# Side-chain replacements in a nanobody against alpha-ribazole phosphatase

One phenylalanine of the target, alpha-ribazole phosphatase from *Hymenobacter*, lay against three side chains of the starting nanobody, in a largely helical site mixing aromatic and charged residues. All structures and binding effects described here were computed, and none was measured.

Target sequence: MDLYLIRHTRVATPAGICYGRADVPVAATYPEDEAAVRARLTDVLAANPAIYSSPLTRCRRLAEALAPGPIRFDDRLREYDFGHWELQPWDKLPAAELDPWMADYVAVPAPGGESFQDLHTRATTFLTELLTQPDTPEVAVLFSHSALIRALLCHCLGLPLANAFRLDIDYGSISKVRHRHGRFNVVYTNG

Starting nanobody: QVQLQESGGGSVQAGGSLRLSCVASGSKVRYMIMDWYRQAPGKQRELVAGITPQGTTLYGDFVKGRFTISRDNAKNTVYLQMDSLKPEDTAVYYCAAKTPFADSEDAKYWGHGTQVTVSS

The predicted pose of the binder on its target:
Amino acid sequence: MDLYLIRHTRVATPAGICYGRADVPVAATYPEDEAAVRARLTDVLAANPAIYSSPLTRCRRLAEALAPGPIRFDDRLREYDFGHWELQPWDKLPAAELDPWMADYVAVPAPGGESFQDLHTRATTFLTELLTQPDTPEVAVLFSHSALIRALLCHCLGLPLANAFRLDIDYGSISKVRHRHGRFNVVYTNG
Amino acid sequence: QVQLQESGGGSVQAGGSLRLSCVASGSKVRYMIMDWYRQAPGKQRELVAGITPQGTTLYGDFVKGRFTISRDNAKNTVYLQMDSLKPEDTAVYYCAAKTPFADSEDAKYWGHGTQVTVSS
């Protein structure tokens, strides 16, 4: 299977605001951002791939605009759940909560939310089901978010989650993974 | 708005040592992935060393144990100790920072760079 990982386009939320599971709107630049993604996916979309998406608006809107066929929405493709921190400024978060989380966000959950390990588990459960389903597609496109795409790439590379943010995954970026005979190859990231 | 300021560059003879410093303001180095990059004329930037909030370090293959990254959270500063310098290490060295999860754009913050010149 050739798997394409698409990060959603820019969002309207002000810089420095924490958001993950919160359903924030796309930026005013969305028409240009969508066109840029479409131009880079033209040949992939022409192959009529299986389409999967996070249900959050910033992914769904892009998936609906680009998909040549039906879209399968899956809650496991949502962004990191920051719990009580959602929609608050990062610089206003209590140090008593932020410090232990920053020291080990792999194992320590955000208050009322999830850990990066929790996100990795739901992401890899989705990936296993995708790869083992009846009538496994030859090409799949996945519209998702920064942390989820990083977790999948870490899984494919055997990279520790503590190093996940060494992978650059920009708004509207495309990453390609190839799965053959139980083996992953990351063909490119952040294309 | 993170700001990064490098210092400690200069000219040395091959086999010499330099210690680069990167002072951060606007955030805490303990919250950020702090990296050193270098760029020689006509070449792409390459990762020299990095340290995560968890304290995990990473080095480029060309370093071969010659360089050490460290941080001082009280001074909000990251260091690159460079020993056994070679002419091939001649480059502009940049400090870079990225906050896991909080950087929602292309936002890797960059310093202005400091020149390192190693004479044979």

Numbering is sequential along each chain, not by an antibody scheme. Each round modified the current lead, initially the starting nanobody. Residues belong to the nanobody unless assigned to the target.

## Round 1

Alanine in place of Pro53 was predicted to be detrimental to binding relative to the current lead. This CDR2 proline had only grazed target Met102, and alanine made no lasting contact. Neighbouring Gln54 left target Tyr105, suggesting that the rigid proline helped shape the loop.

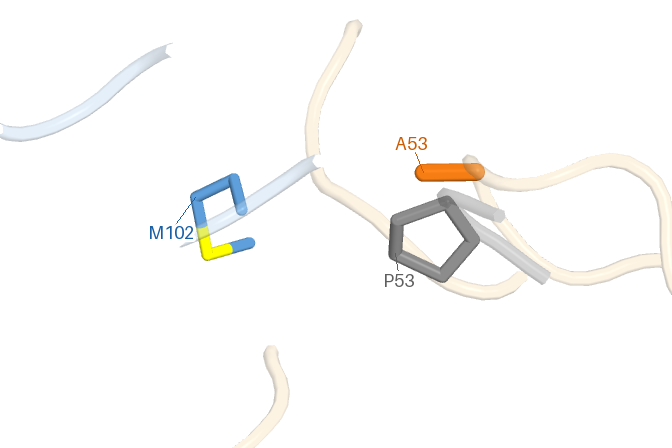
Alanine in place of Pro53 near target Met102, with the old side chain gray, the new one orange and the target blue. Dashes in these pictures mark polar contacts in a single prediction; the text counts only contacts that most of the models share.

## Round 2

Predicted affinity following serine in place of Tyr31, phenylalanine in place of Thr52 and threonine in place of Pro53 was lower. In CDR1, Tyr31 had covered target Leu98, Asp99 and Met102 and hydrogen-bonded to Asp99; the small serine retained only Met102. Phe52 reached target Phe165 and Arg166, and Thr53 bonded to the target Met102 backbone, but Gln54 lost that same bond and its contact with target Tyr105.

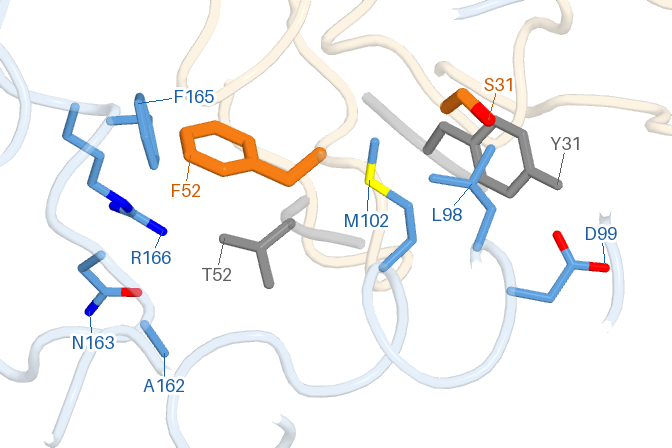
Serine in place of Tyr31 and phenylalanine in place of Thr52, with target Leu98, Asp99, Met102, Phe165 and Arg166.

## Round 3

With the current lead as the baseline, glycine in place of Arg30, isoleucine in place of Leu58 and arginine in place of Ala102 raised predicted affinity. All three were carried forward. In CDR3, Arg102 kept alanine's contact with target Trp90 and added a salt bridge to target Asp91. Ile58 rested on target Arg166 as leucine had, Gly30 merely brushed the target, and Lys28 gained a salt bridge to target Asp99. The new charge pairs plausibly helped, although no replacement was tested alone.

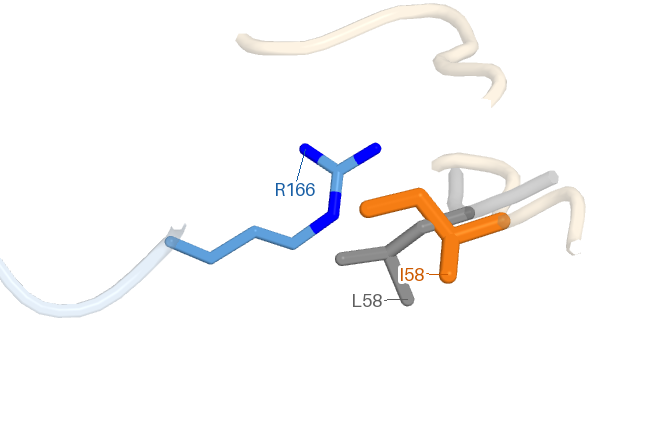
Isoleucine in place of Leu58, beside target Arg166.

## Round 4

Phenylalanine in place of Val29 was expected to harm binding. Neither residue made steady target contact, yet Gln54 came away from target Tyr105. The bulkier ring may have disturbed CDR1 and the adjacent loop.

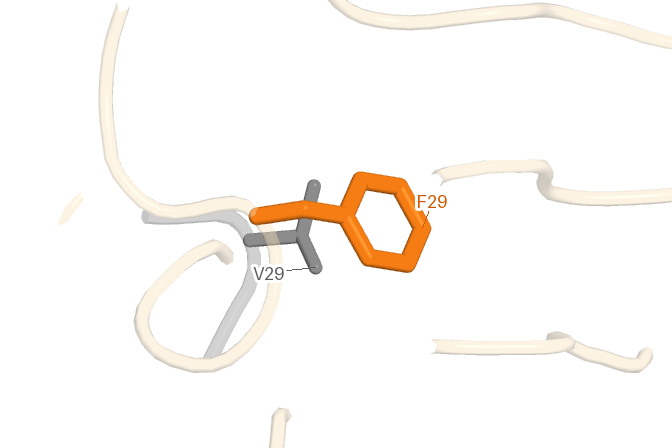
Phenylalanine in place of Val29, with no target residue close enough to draw.

## Round 5

Computed affinity following aspartate in place of Ser104 was essentially unchanged, and serine was retained. It had lightly touched target Gly16 and Tyr171, whereas aspartate hydrogen-bonded to the Gly16 backbone. The cost of stripping water from a carboxylate may have offset that bond.

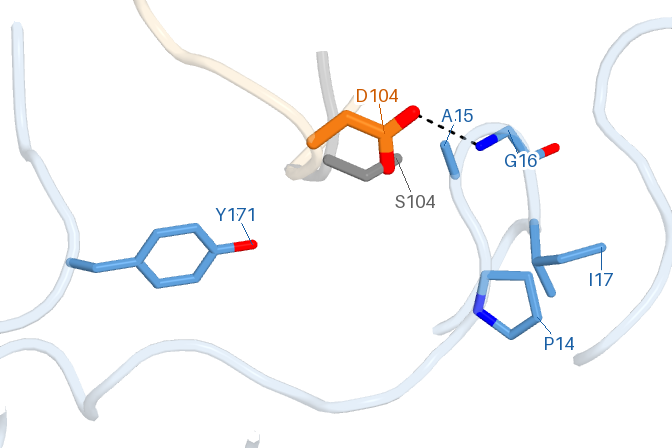
Aspartate in place of Ser104, near target Gly16 and Tyr171.

## Round 6

Against the current lead, serine in place of Lys28, alanine in place of Pro53 and asparagine in place of Ser104 lowered predicted affinity. Ser28 gave up the salt bridge to target Asp99, while Ala53 and Asn104 made only glancing contacts. The lost charge pair and the proline's removal could both have contributed.

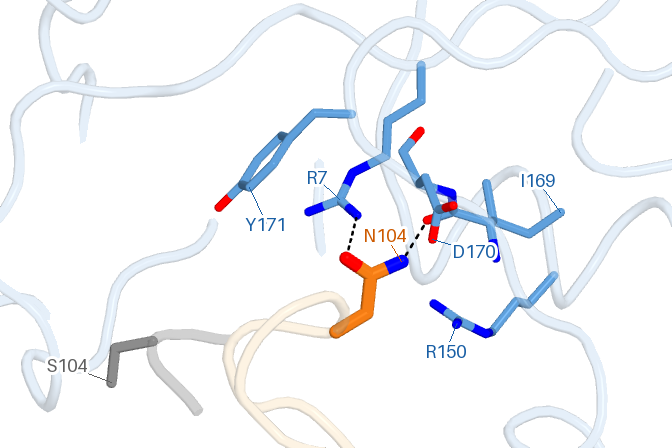
Asparagine in place of Ser104, with the old binder overlaid on the new pose near target Arg7, Ile169 and Tyr171.

## Round 7

Alanine in place of Met32 was likely detrimental to binding in the model. Neither side chain engaged the target, but Lys28 lost its salt bridge and Gln54 left target Tyr105. Methionine may therefore have supported the loops from within.

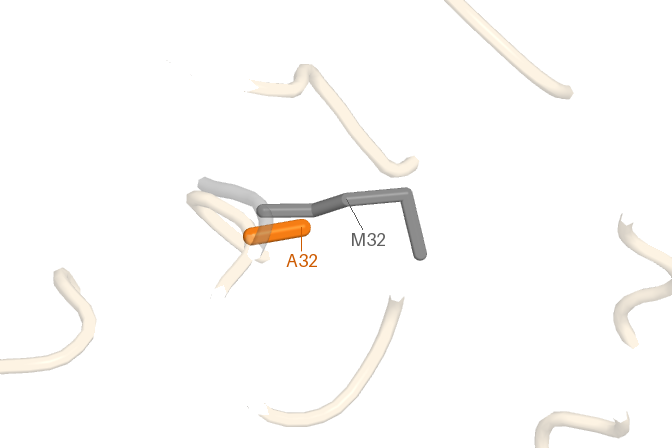
Alanine in place of Met32, with no target residue within drawing range.

## Round 8

Predicted affinity following arginine in place of Thr99 turned out higher, and this variant became the current lead. Neither residue at this CDR3 position held a steady target contact, so the contacts did not explain the gain.

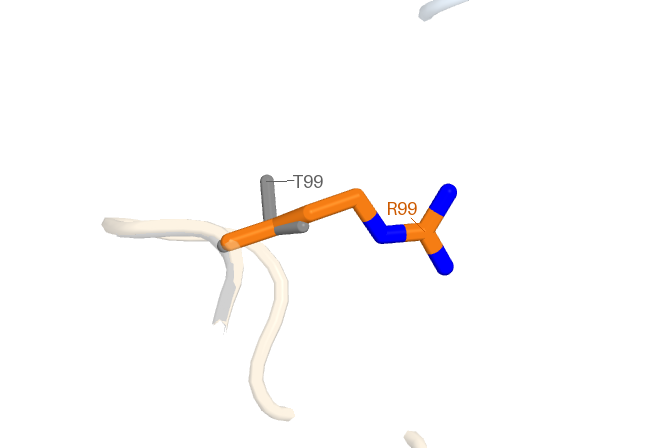
Arginine in place of Thr99, with no target residue near enough to show.

## Round 9

Phenylalanine in place of Tyr31 kept computed affinity near baseline and was not adopted. The ring still lay on target Asp99 and Met102, exchanging target Leu98 for Ala103, but the hydrogen bond to Asp99 disappeared. Thr52 and Pro53 gained packing as Gln54 lost its hydrogen bond. The tyrosine hydroxyl thus appeared dispensable.

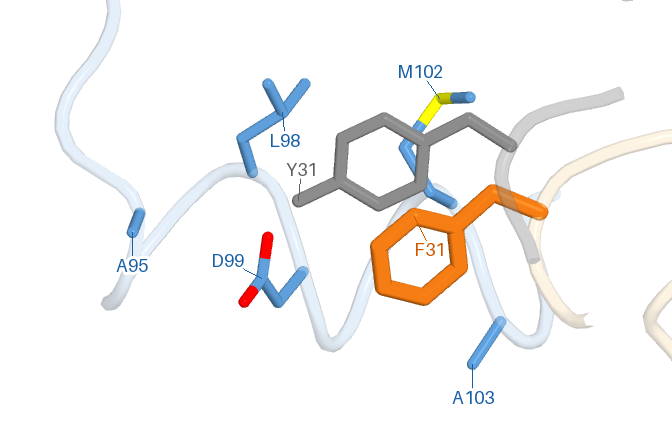
Phenylalanine in place of Tyr31, beside target Leu98, Asp99, Met102 and Ala103.

## Round 10

Arginine in place of Gly50, leucine in place of Phe101 and glutamine in place of Arg102 were together predicted to be strongly detrimental. Phe101 had occupied an aromatic pocket formed by target Tyr80, Phe82, Trp90, Trp101, Tyr105, Phe116 and Phe165; leucine missed Phe82 and Trp90. Gln102 formed hydrogen bonds but lost the bridge to target Asp91. The pose shifted, Arg50 took over target Asp168 from Lys98, and Asp35 parted from target Arg166.

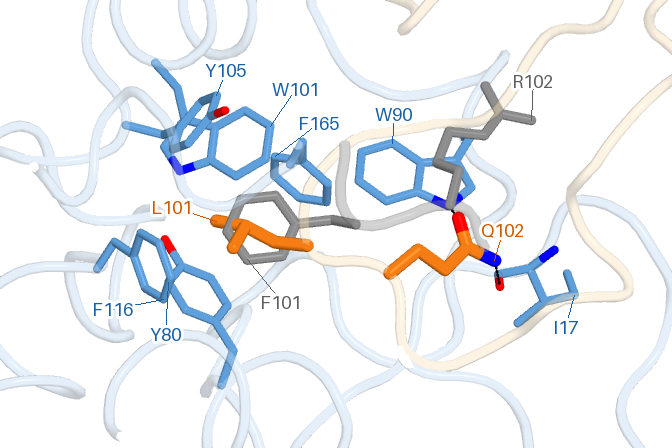
Leucine in place of Phe101 and glutamine in place of Arg102, among target Ile17, Tyr80, Trp90, Trp101 and Phe165.

## Round 11

Modelled affinity following arginine in place of Lys28 and alanine in place of both Thr52 and Pro53 was lower. Despite keeping the charge, Arg28 did not sustain the bridge to target Asp99. Both alanines only skimmed the target, much like their predecessors, but Gln54 lost its bond to the target Met102 backbone, consistent with a disturbed CDR2.

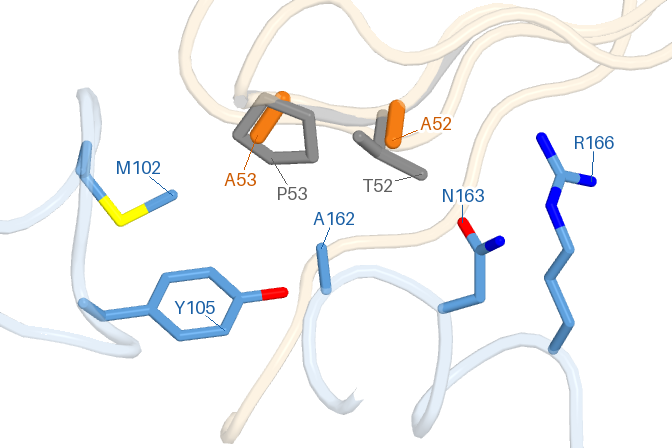
Alanine in place of Thr52 and Pro53, near target Met102, Tyr105, Ala162, Asn163 and Arg166.

## Round 12

Relative to the current lead, methionine in place of Tyr31, lysine in place of Arg102 and glutamate in place of Asp106 sharply lowered predicted affinity. Met31 lost target Leu98 and the hydrogen bond, while Lys102 stayed on target Trp90 without bridging to Asp91. Asp106 had already sat near target Asp170. The longer glutamate paired with target Arg7 and Arg150 but also approached target Asp168, and Asp103 lost its own bridge to Arg7. The acidic groups may have competed for the same partner.

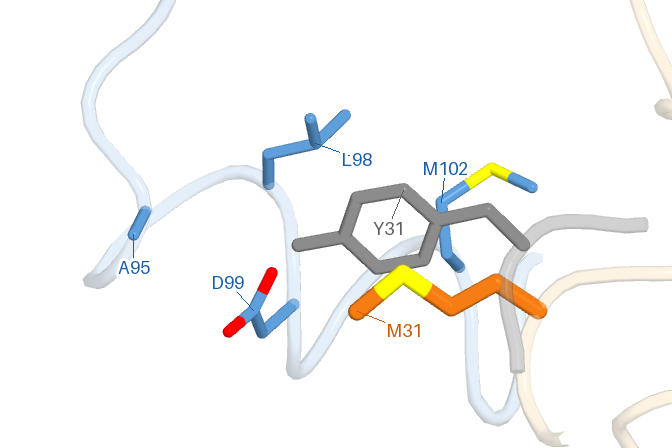
Methionine in place of Tyr31, beside target Ala95, Leu98, Asp99 and Met102.

## Round 13

Glutamate in place of Lys98, isoleucine in place of Phe101 and tyrosine in place of Arg102 were expected to damage binding severely. Lys98 had bonded to target Asp168 and the target Phe165 backbone; with the charge reversed, both links vanished. Ile101 missed target Trp90 and Phe165, and Tyr102 abandoned target Trp90 and Asp91 for a hydrogen bond to Arg150. The pose moved, separating Asp35 and Ile58 from target Arg166. The loss could not be assigned to any one replacement.

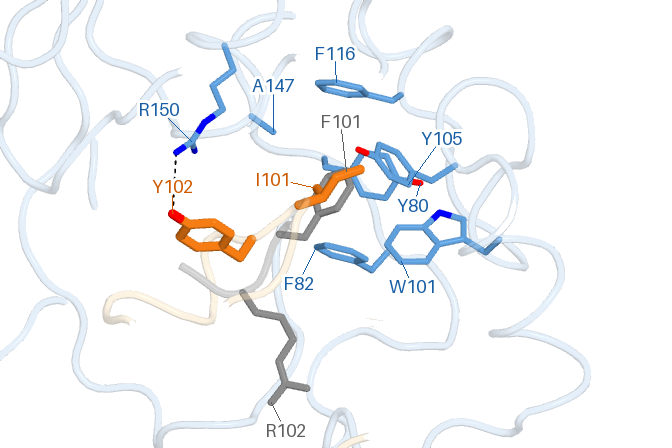
Isoleucine in place of Phe101 and tyrosine in place of Arg102, among target Tyr80, Phe82, Trp101, Tyr105, Phe116 and Arg150.

## Round 14

Computed affinity following arginine in place of Lys28, phenylalanine in place of Tyr31 and leucine in place of Ile33 was lower. Here Arg28 kept the bridge to target Asp99, Phe31 packed as in round 9, and Leu33 added target Arg166 to isoleucine's contact with Phe165. Gln54, however, left target Tyr105 and moved its backbone bond from target Met102 to Ala103. Phe31 alone had been tolerated, which pointed to the other replacements or the combination.

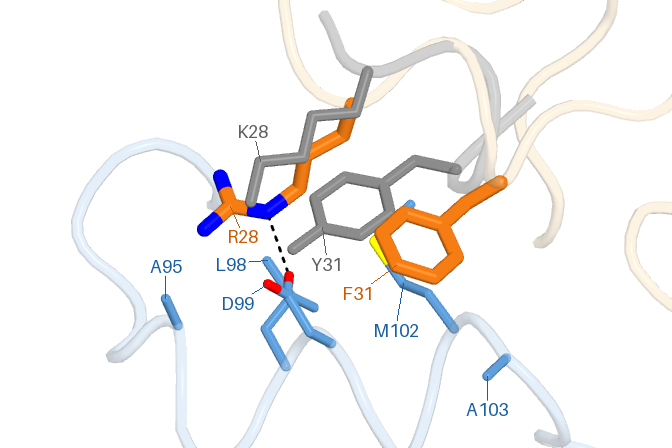
Phenylalanine in place of Tyr31 and arginine in place of Lys28, near target Leu98, Asp99, Met102 and Ala103.

## Round 15

Leucine in place of Ile33, on its own, left predicted affinity about level with the current lead, which was retained. Leucine again touched target Arg166 as well as Phe165, and Asp106 gained a bridge to target Arg7. Either aliphatic isomer seemed adequate, implicating Arg28 or the combination in round 14.

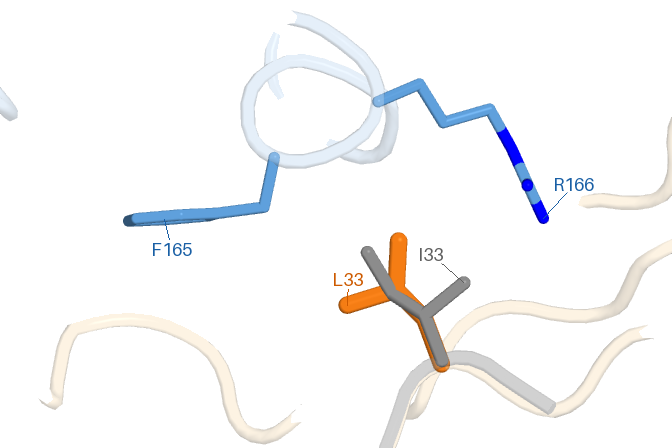
Leucine in place of Ile33, against target Phe165 and Arg166.

## Round 16

Phenylalanine in place of Val29, now alongside Arg99, was predicted to be strongly detrimental. As before, neither residue held the target and Gln54 lost target Tyr105. This again suggested an indirect effect of bulk, although the contacts did not explain the larger penalty.

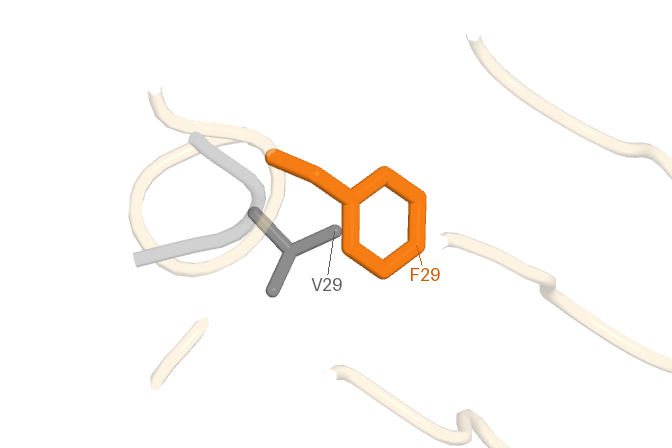
Phenylalanine in place of Val29, with no target residue close enough to appear.

## The final design and what the target favored

The best design came from round 8 and carried Gly30, Ile58, Arg99 and Arg102. Its predicted binding was far better than the starting nanobody's, and its interface was modelled with confidence.

Final nanobody: QVQLQESGGGSVQAGGSLRLSCVASGSKVGYMIMDWYRQAPGKQRELVAGITPQGTTIYGDFVKGRFTISRDNAKNTVYLQMDSLKPEDTAVYYCAAKRPFRDSEDAKYWGHGTQVTVSS

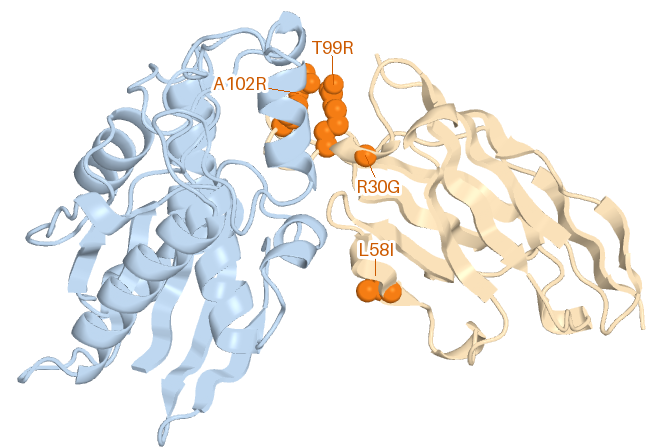
The final complex, with the target pale blue, the nanobody pale orange and side chains differing from the start as orange spheres.

The predictions favored a hydrophobic centre, with Phe101 in the target's aromatic pocket, Pro100 on target Tyr105 and Phe165, and isoleucine or leucine at position 33. Position 31 suited an aromatic ring over target Asp99 and Met102. Around this centre, complementary charges paired Lys28 with target Asp99, Lys98 with target Asp168, Arg102 with target Asp91, Asp35 with target Arg166, and Asp103 with target Arg7 and Arg150. Arginine was also preferred to threonine at position 99, without an evident partner.

The predictions argued against enlarging Val29, truncating Met32 or exchanging Pro53 for alanine, each of which pulled Gln54 off target Tyr105 when made alone. They also disfavored aliphatic residues at position 101, charge reversal at 98 and any tested substitute for Lys28 or Arg102, although those replacements were examined only in combinations.